User: The target is tRNA (Adenine22-N1)-methyltransferase from Salinicoccus: MIDERLKYAADHIKGDNLADIGSDHAYLPIYAVREGLIKSAICGEVVPGPYEATVKNISTYGYGDRIEARLGDGLKILTPDDELDTITICGMGGPLIASILRDGFDNVRDFPRLVLQANNYTHPLRKAVSELNYSIVHEKVLKLGKHYYEIIVCDHGESREMLTEKELHFGPVNLERREEAFLMKVRWEYEHQKRIFDNIDGDKNTDKRNEIKSKIKLLEEVLEDED

The starting binder is a nanobody, numbered sequentially along its chain: QVQLVESGGGLVQAGGSLRLSCAASGSISNFYQVGWYRQAPGKQRELVAVINSDGDAYYADSVEGRSTISSDNAKNTVYLQLSSLKPEDTAVYYCNAKRPRTRRIVFSLEYWGQGTQVTVSS

Folding the sequences together gives this model.
Amino acid sequence: MIDERLKYAADHIKGDNLADIGSDHAYLPIYAVREGLIKSAICGEVVPGPYEATVKNISTYGYGDRIEARLGDGLKILTPDDELDTITICGMGGPLIASILRDGFDNVRDFPRLVLQANNYTHPLRKAVSELNYSIVHEKVLKLGKHYYEIIVCDHGESREMLTEKELHFGPVNLERREEAFLMKVRWEYEHQKRIFDNIDGDKNTDKRNEIKSKIKLLEEVLEDED
Amino acid sequence: QVQLVESGGGLVQAGGSLRLSCAASGSISNFYQVGWYRQAPGKQRELVAVINSDGDAYYADSVEGRSTISSDNAKNTVYLQLSSLKPEDTAVYYCNAKRPRTRRIVFSLEYWGQGTQVTVSS
């Protein structure tokens, strides 16, 4: 029921108490309890049907005394009295994860670890965690089939003053470690942008052409760094 | 212990409207969610509508567009307005309230009312 990307996210869970947002049948919390990674979890669902399916699944696996489902939007399912060591938000685009964080973080106490698994567009996600005074302590790019998934692990504390635009786009840990899947993703994006650039009429779209040219230059810089 | 008492049920013709009330014996501002479930004969209890402490409301597909949930914290009361009623809305309607976790409690506490019968005639 739980795949490689969610197993990777689970390996970075800290402590005993988890909140999993958009939990989809509670598969991640069930795995984490079963593997002894956590003692208890809160699962968030925003749609009543999936919520009721999650409640049923928790009961079917016999974890009703350790895992609780709540119906609500993002982090708004949490209260200041909830004691959490880790929050996971997985299987969403980066902009949605960013909005969940911005809209509901006032409900969160004691600055739990954030383990975020984005399906795309991670710039706004990295910006949101930075604005919450979280530092990115680990990153991973996973290539599964034709798709690239990013996992971003954040702990509270100002270990860096500000992320640069390059770091927001690519990830500060990804840029340092330069792992194979990360570089494959950067090269794929580079070839894509080159194709767009080659097909743009320069006389009619000067601003767009310059924007793409700037992106291509940034991608080239990442690819040309010696590793 | 908090007690929940439903009222406002009864017999209503199809196409009509009904307002259910759930009065709590204590403050509902301490609950993260209050709302309504229903159980028709021979069926499992199902969610109808809930309202969270932040004011956000969530509705089952079967009643969306024809129901409204609200709360009056001063009166410790939760209301469910149902309109365009159908025979399949016939059920016992239960008030439900959920209290958030505390440092000493692993799970939320859940309270149920005794239920109120709603019967929709064709």
């Amino acid at each position: 029921m739980i795949d490689e990307r969610l197993k990777y996210a689970a390996d970075h869970i800290k402590g005993d108490n988890l909140a999993d947002i958009g939990s989809d049948h509670a598969y991640l919390p069930i795995y984490a309890v079963r593997e002894g990674l956590i003692k208890s979890a809160i699962c968030g669902e925003v749609v009543p049907g999936p919520y009721e399916a999650t409640v049923k699944n928790i009961s079917t696996y016999g974890y009703g005394d350790r895992i609780e489902a709540r119906l609500g939007d993002g982090l708004k399912i949490l209260t200041p009295d909830d004691e959490l060591d880790t929050i996971t938000i997985c299987g969403m685009g980066g902009p949605l994860i960013a909005s969940i964080l911005r809209d509901g973080f006032d409900n969160v106490r004691d600055f739990p670890r954030l383990v975020l698994q984005a399906n795309n567009y991670t710039h706004p996600l990295r910006k949101a965690v930075s604005e919450l005074n979280y530092s990115i302590v680990h990153e991973k790019v996973l290539k599964l089939g034709k798709h690239y998934y990013e996992i971003i692990v954040c702990d509270h504390g100002e270990s860096r003053e500000m992320l640069t635009e390059k770091e927001l786009h690519f990830g500060p840990v990804n840029l340092e470690r330069r792992e194979e899947a990360f570089l494959m993703k950067v090269r794929w994006e580079y070839e894509h942008q080159k194709r767009i650039f080659d097909n743009i009429d320069g006389d009619k779209n000067t601003d767009k052409r310059n924007e793409i040219k700037s992106k291509i230059k940034l991608l080239e810089e990442v690819l040309e760094d010696e590793d | 212990q908090v007690q929940l008492v439903e009222s406002g049920g009864g017999l209503v013709q199809a196409g009509g409207s009904l307002r259910l009330s759930c009065a709590a014996s204590g403050s509902i501002s301490n609950f993260y969610q209050v709302g309504w479930y229903r159980q028709a004969p021979g069926k499992q209890r199902e969610l109808v509508a809930v309202i969270n402490s932040d004011g956000d409301a969530y509705y089952a597909d079967s009643v969306e567009g024809r129901s409204t949930i609200s709360s009056d914290n001063a009166k410790n009361t939760v209301y469910l307005q149902l309109s365009s009623l159908k025979p399949e809305d016939t059920a016992v309607y239960y008030c439900n309230a959920k209290r958030p976790r505390t440092r000493r409690i692993v799970f939320s506490l859940e309270y149920w009312g005794q239920g109120t019968q709603v019967t929709v005639s064709s």

Advisor: All structures and binding effects discussed here are model predictions, not experimental findings.

User: What does p.Tyr32Phe + p.Asn52Leu + p.Tyr58Ile do to the starting design?

Advisor: It is predicted to diminish binding sharply. Originally, Tyr32 in CDR1 hydrogen-bonds to target Glu68, while Asn52 and Tyr58 in CDR2 bond to the backbone of target Leu71 and Asp73. None of the new side chains can make those bonds, though the mutant cannot be placed reliably and no single edit can be blamed. The starting design remains the reference.

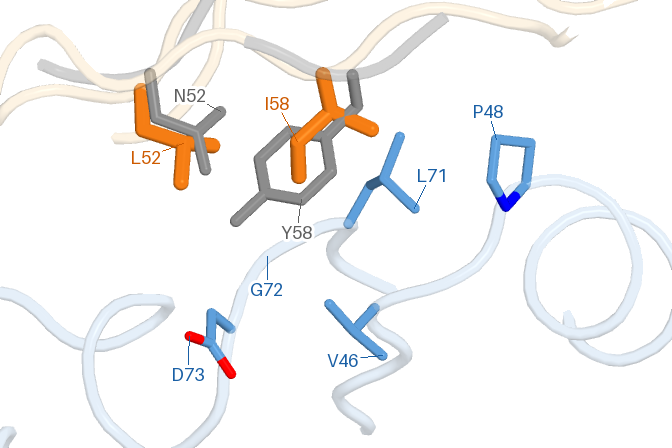
Edits p.Tyr58Ile and p.Asn52Leu near target Leu71, Gly72 and Asp73, with old side chains gray, new ones orange and target residues blue. The close-ups each come from a single predicted structure, whose polar contacts are dashed; only those that persist from model to model count as bonds in the text.

User: And p.Tyr58Arg + p.Phe107Tyr + p.Ser108Thr?

Advisor: This mutant is also predicted to diminish binding greatly, and is dropped. In the reference, Tyr58 lies against target Leu71 and Gly72. In CDR3, Phe107 covers target Asp65 through Glu68, and Ser108 hydrogen-bonds to Glu68. Even modest changes might disturb such close fits, but no trustworthy pose emerges to show how.

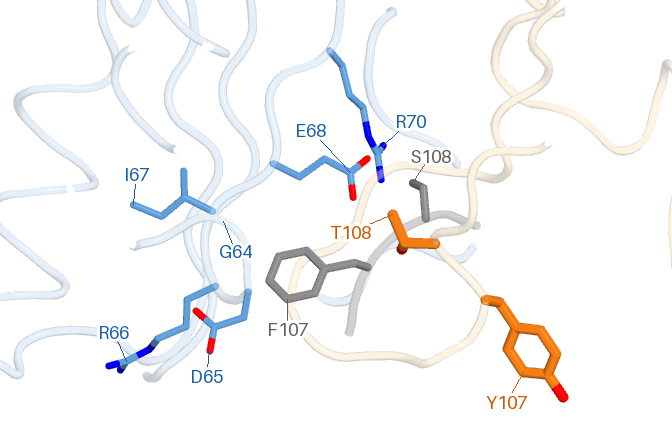
Edits p.Phe107Tyr and p.Ser108Thr, overlaid on the earlier pose beside target Asp65 through Glu68.

User: What about p.Val106Ile alone?

Advisor: It is predicted to diminish binding, so Val106 stays. The valine grazes target Ser40, whereas isoleucine finds no lasting partner. Binder Arg101 gains a salt bridge to target Glu68, but Ser108 loses both hydrogen bonds to that residue and Phe107 leaves target Arg66. The cost probably comes from unsettling the surrounding loop.

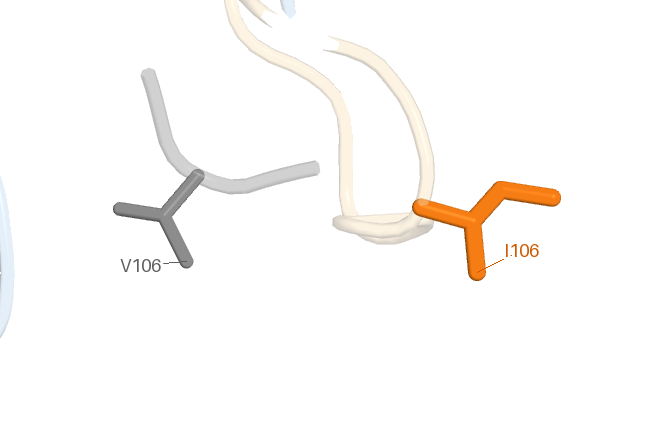
Edit p.Val106Ile, with the old binder overlaid on the new pose and no target residue close enough to draw.

User: How does p.Gln33Val + p.Val50Phe fare?

Advisor: The pair is predicted to diminish binding severely and is discarded. Binder Gln33 hydrogen-bonds to the backbone of target Leu71, a residue that binder Val50 just brushes. Valine cannot supply that bond, and phenylalanine may crowd the spot, although the mutant's placement is too uncertain to confirm either idea.

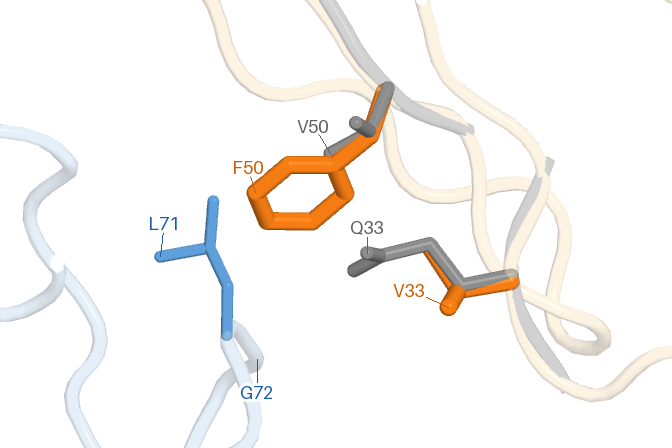
Edits p.Gln33Val and p.Val50Phe, overlaid on the earlier pose near target Leu71 and Gly72.

User: What happens with p.Tyr32Val?

Advisor: It is predicted to boost binding, and becomes the reference. Valine gives up tyrosine's hydrogen bond to target Glu68, keeps the contact with Arg70 and adds Thr79. Binder Lys98 now reaches target Glu68 and the Ala69 backbone, and framework Tyr37 bonds to target Tyr51, while binder Pro100, Phe107 and Ser108 each lose a contact. Removing the bulky ring may let its neighbors settle more favorably.

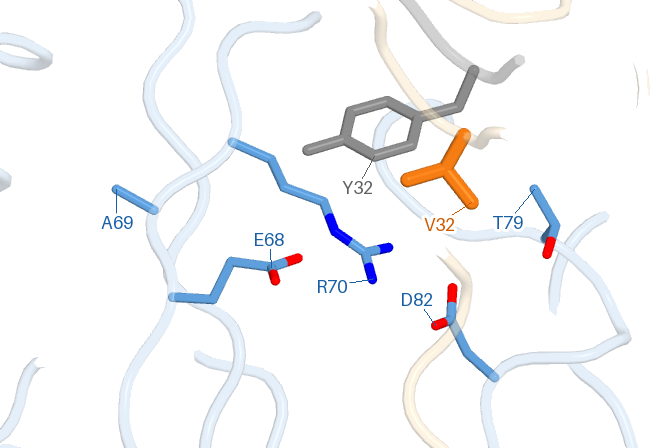
Edit p.Tyr32Val near target Glu68, Arg70 and Thr79.

User: On that background, what does p.Asp54Val + p.Ile105Gly + p.Val106Ile do?

Advisor: Together they are predicted to boost binding, and all are carried forward. In CDR2, Val54 rests against target Lys76, which aspartate only skimmed, perhaps suiting the lysine's hydrocarbon stem. Gly105 lightly meets target Asn17 and Ser40, while Ile106 has no persistent partner.

The pose shifts too. Target Tyr51 now hydrogen-bonds to binder Gln33 instead of Tyr37 and Lys98, binder Tyr58 reaches target Val46, and Ser108 regains its backbone bond to target Glu68. The credit cannot be divided among the edits.

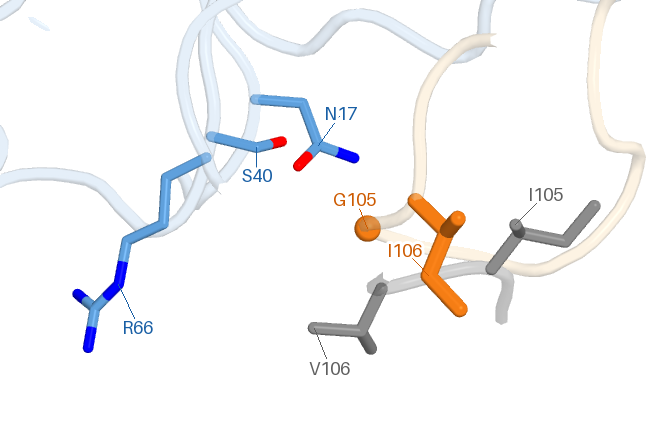
Edits p.Val106Ile and p.Ile105Gly near target Asn17, Ser40 and Arg66.

User: And p.Thr102Gly + p.Gly105Ser?

Advisor: This mutant is predicted to diminish binding, so the reference stands. Binder position 102 holds no stable contact either way, and Ser105 loses glycine's faint touch on target Asn17 and Ser40. Those contacts explain little, but moving a glycine could change the shapes CDR3 prefers.

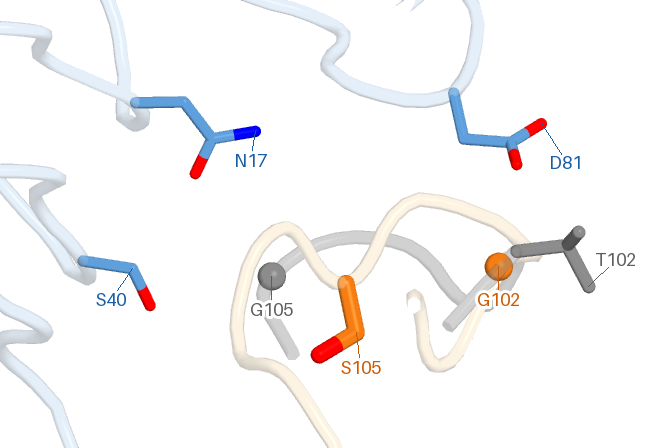
Edits p.Gly105Ser and p.Thr102Gly near target Asn17, Ser40 and Asp81.

User: What does p.Gln33Met do?

Advisor: Methionine here is predicted to diminish binding, and Gln33 is kept. The glutamine amide hydrogen-bonds to target Tyr51 and the Leu71 backbone. Methionine nestles against Tyr51, Arg70 and Leu71 but makes neither bond, suggesting that this pocket needs a polar partner more than a hydrophobic filling.

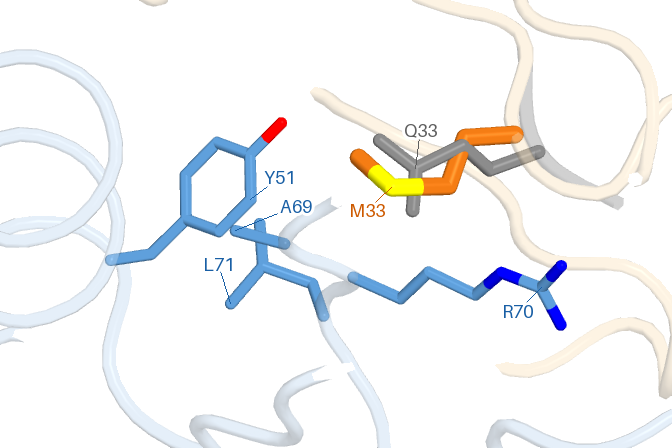
Edit p.Gln33Met among target Tyr51, Arg70 and Leu71.

User: How about p.Thr102Ser + p.Phe107Ile?

Advisor: The combination is predicted to boost binding and becomes the reference. Ser102, like threonine, stays clear of the target. Phe107 lay against target Asp65, Arg66 and Glu68, whereas Ile107 meets Ser40, Arg66 and Ile67. In this model, binder Ile106 also sits among target Asn17, Ser40, Ala41, Ile42 and Leu84, with a backbone hydrogen bond to Arg70. A compact side chain at 107 may help seat the loop, though neither edit is tested alone.

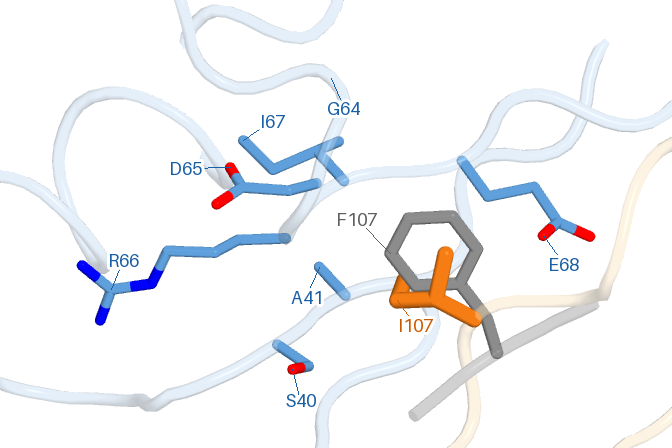
Edit p.Phe107Ile near target Ser40 and Asp65 through Glu68.

User: What comes of p.Asn52Gln + p.Ile107Trp?

Advisor: These edits are predicted to diminish binding markedly, and neither is kept. The longer Gln52 bonds to the backbone of target Lys76 instead of Leu71, and binder Val54 loses its Lys76 contact. Trp107 spreads across target Asn17, Ser40 through Ile42 and Asp82 through Leu84, while binder Ile106 loses Asn17 and Ser40. The large ring seems to compete for its neighbor's space, though either edit could be responsible.

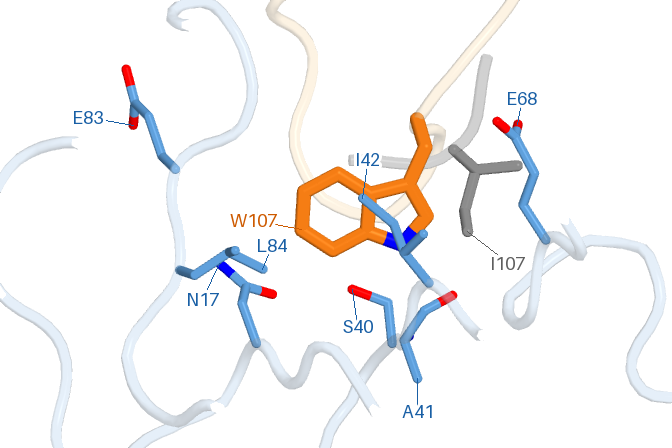
Edit p.Ile107Trp near target Asn17, Ser40, Ile42 and Leu84.

User: And p.Val32Ile + p.Ile106Pro?

Advisor: The pair is predicted to diminish binding steeply, leaving the reference in place. Ile32 touches target Arg70 just as valine does. Pro106 retains only target Ser40 from isoleucine's broad patch, and the backbone bond to Arg70 disappears. Proline lacks an amide hydrogen and restricts the backbone, which makes it the likelier cause.

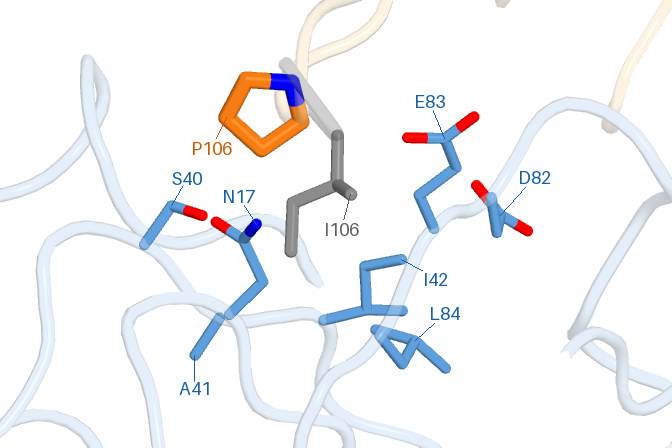
Edit p.Ile106Pro near target Asn17, Ser40, Ile42 and Leu84.

User: What about p.Val32Ile + p.Ile106Val?

Advisor: This is predicted to diminish binding too, though less severely, and is set aside. Val106 keeps the backbone bond to target Arg70 and contacts with Ser40 through Ile42, but misses Asn17 and Leu84. Binder Lys98 also loses its bond to target Ala69. Since both mutants share Ile32, the comparison favors valine over proline at 106, while the cost of Ile32 itself remains unknown.

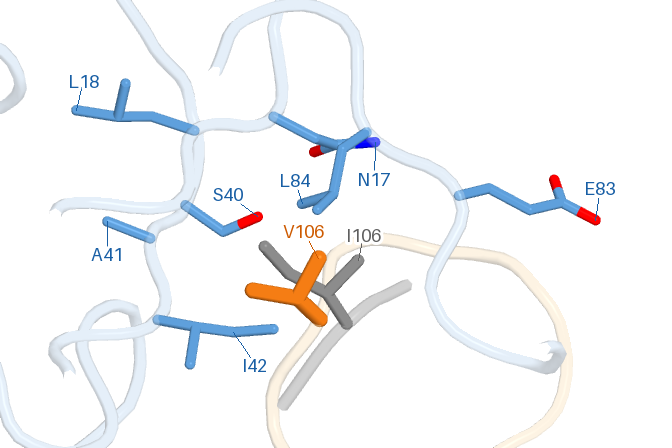
Edit p.Ile106Val near target Ser40, Ala41, Ile42 and Leu84.

User: What is the effect of p.Arg104Lys?

Advisor: It is predicted to leave binding essentially unchanged, and Arg104 stays. This CDR3 arginine only grazes target Asn17 and Glu83, and lysine forms no lasting contact. Swapping one positive side chain for another at the rim apparently matters little.

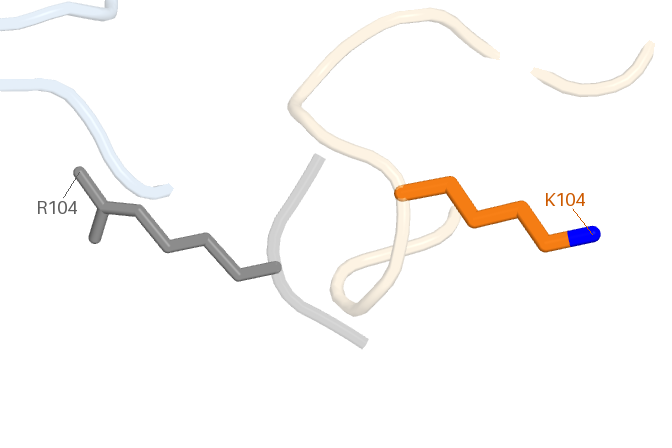
Edit p.Arg104Lys, with the old binder overlaid on the new pose and no target residue near enough to show.

User: And p.Ser108Arg?

Advisor: Arginine is predicted to diminish binding drastically, so serine remains. Ser108 hydrogen-bonds to target Glu68 through both backbone and side chain. The mutant adopts a different pose, with Arg108 forming salt bridges to target Glu161 and Glu167 instead. Although its charge complements Glu68, arginine is probably too long for the original arrangement.

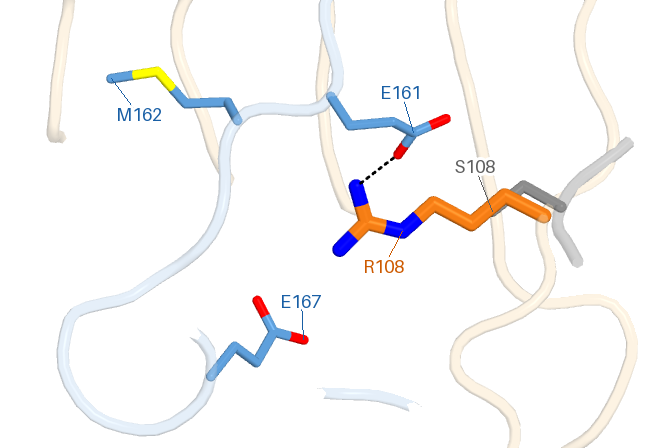
Edit p.Ser108Arg near target Glu161 and Glu167, with the old binder overlaid on the new pose.

User: What does p.Asn52Gly do?

Advisor: The edit is predicted to diminish binding and is not adopted. Glycine removes the hydrogen bond to the backbone of target Leu71, and binder Gln33 loses its bond to target Tyr51. Binder Gln33, Leu47 and Tyr58 pick up new packing contacts, but these apparently cannot replace the polar ones.

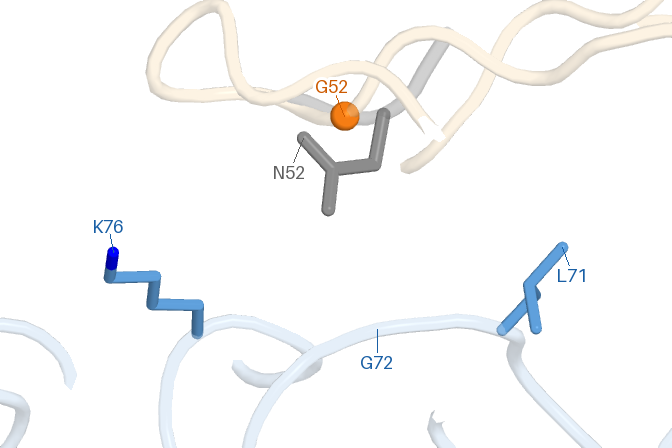
Edit p.Asn52Gly near target Leu71, Gly72 and Lys76.

User: How does p.Ile106Leu fare?

Advisor: Leucine is predicted to make little difference to binding, so Ile106 is retained. It preserves isoleucine's contacts, including the backbone bond to target Arg70, and adds target Asp82, while binder Ile107 loses target Ser40. The patch seems to accept either shape of a hydrophobic side chain this size.

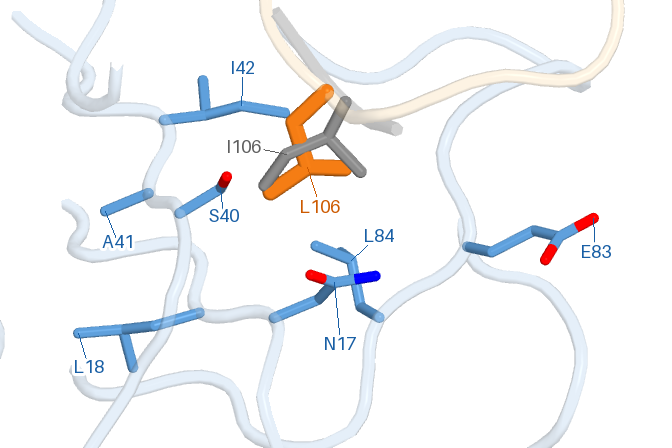
Edit p.Ile106Leu near target Asn17, Ala41, Ile42 and Leu84.

User: And p.Arg101Pro + p.Ile106Pro + p.Ser108Lys?

Advisor: This mutant is predicted to diminish binding heavily and is dropped. Binder Arg101 only brushes target Asp81, but Ile106 and Ser108 hold the bonds to target Arg70 and Glu68. No dependable pose is found. The result fits the earlier mutants with proline at 106 or a long basic residue at 108, without isolating either.

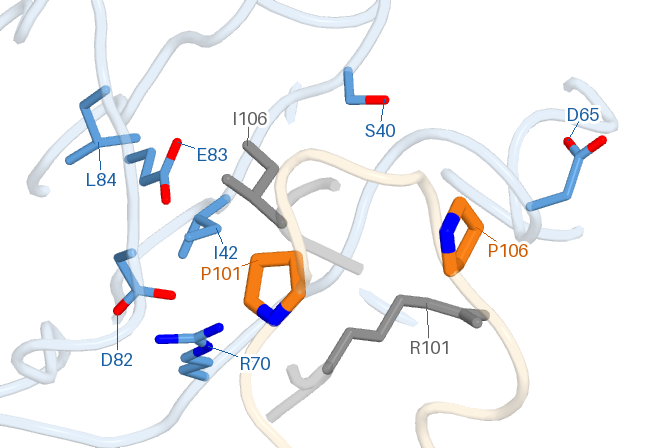
Edits p.Ile106Pro and p.Arg101Pro, overlaid on the earlier pose near target Ile42, Arg70 and Leu84.

User: Which design comes out best overall?

Advisor: The one carrying p.Tyr32Val + p.Asp54Val + p.Thr102Ser + p.Ile105Gly + p.Val106Ile + p.Phe107Ile. It has a confidently modelled interface and is predicted to boost binding greatly over the start.

Its sequence is: QVQLVESGGGLVQAGGSLRLSCAASGSISNFVQVGWYRQAPGKQRELVAVINSVGDAYYADSVEGRSTISSDNAKNTVYLQLSSLKPEDTAVYYCNAKRPRSRRGIISLEYWGQGTQVTVSS

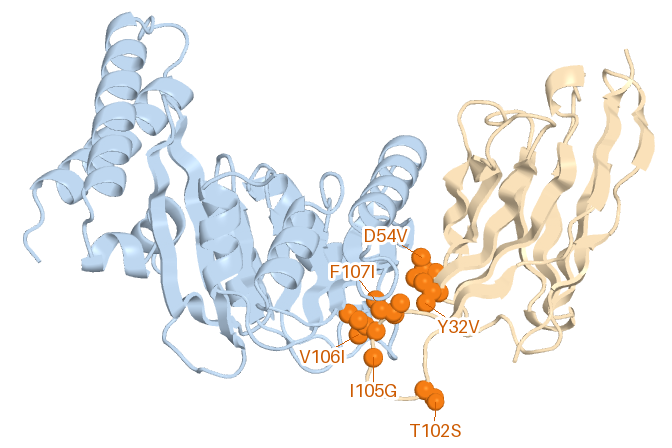
The whole final complex, with the target pale blue, the binder pale orange and side chains that differ from the start as orange spheres.

User: What does this target want from a binder?

Advisor: The predictions favor hydrogen bonds along the target's stretch from Glu68 to Asp73. Binder Gln33 and Asn52 supply amides to the Leu71 backbone, Lys98 and Tyr58 bond to the Ala69 and Asp73 backbone, and the small Ser108 holds Glu68.

Around these, they favor modestly sized aliphatic residues: valine at binder position 32 against target Arg70, and isoleucine or leucine at 106 against target Ile42 and Leu84. Val54, Gly105 and Ile107 belong to favorable combinations, without individual evidence. Framework Leu47 rests on target Tyr51 and Glu52 but is never varied.

They disfavor removing the amides at binder positions 33 and 52, or placing a long basic residue at 108. Proline at 106 and tryptophan at 107 also look risky, though both appear only alongside other edits. Extra contacts appear to help little when they displace the hydrogen bonds to the target's Glu68 and Leu71.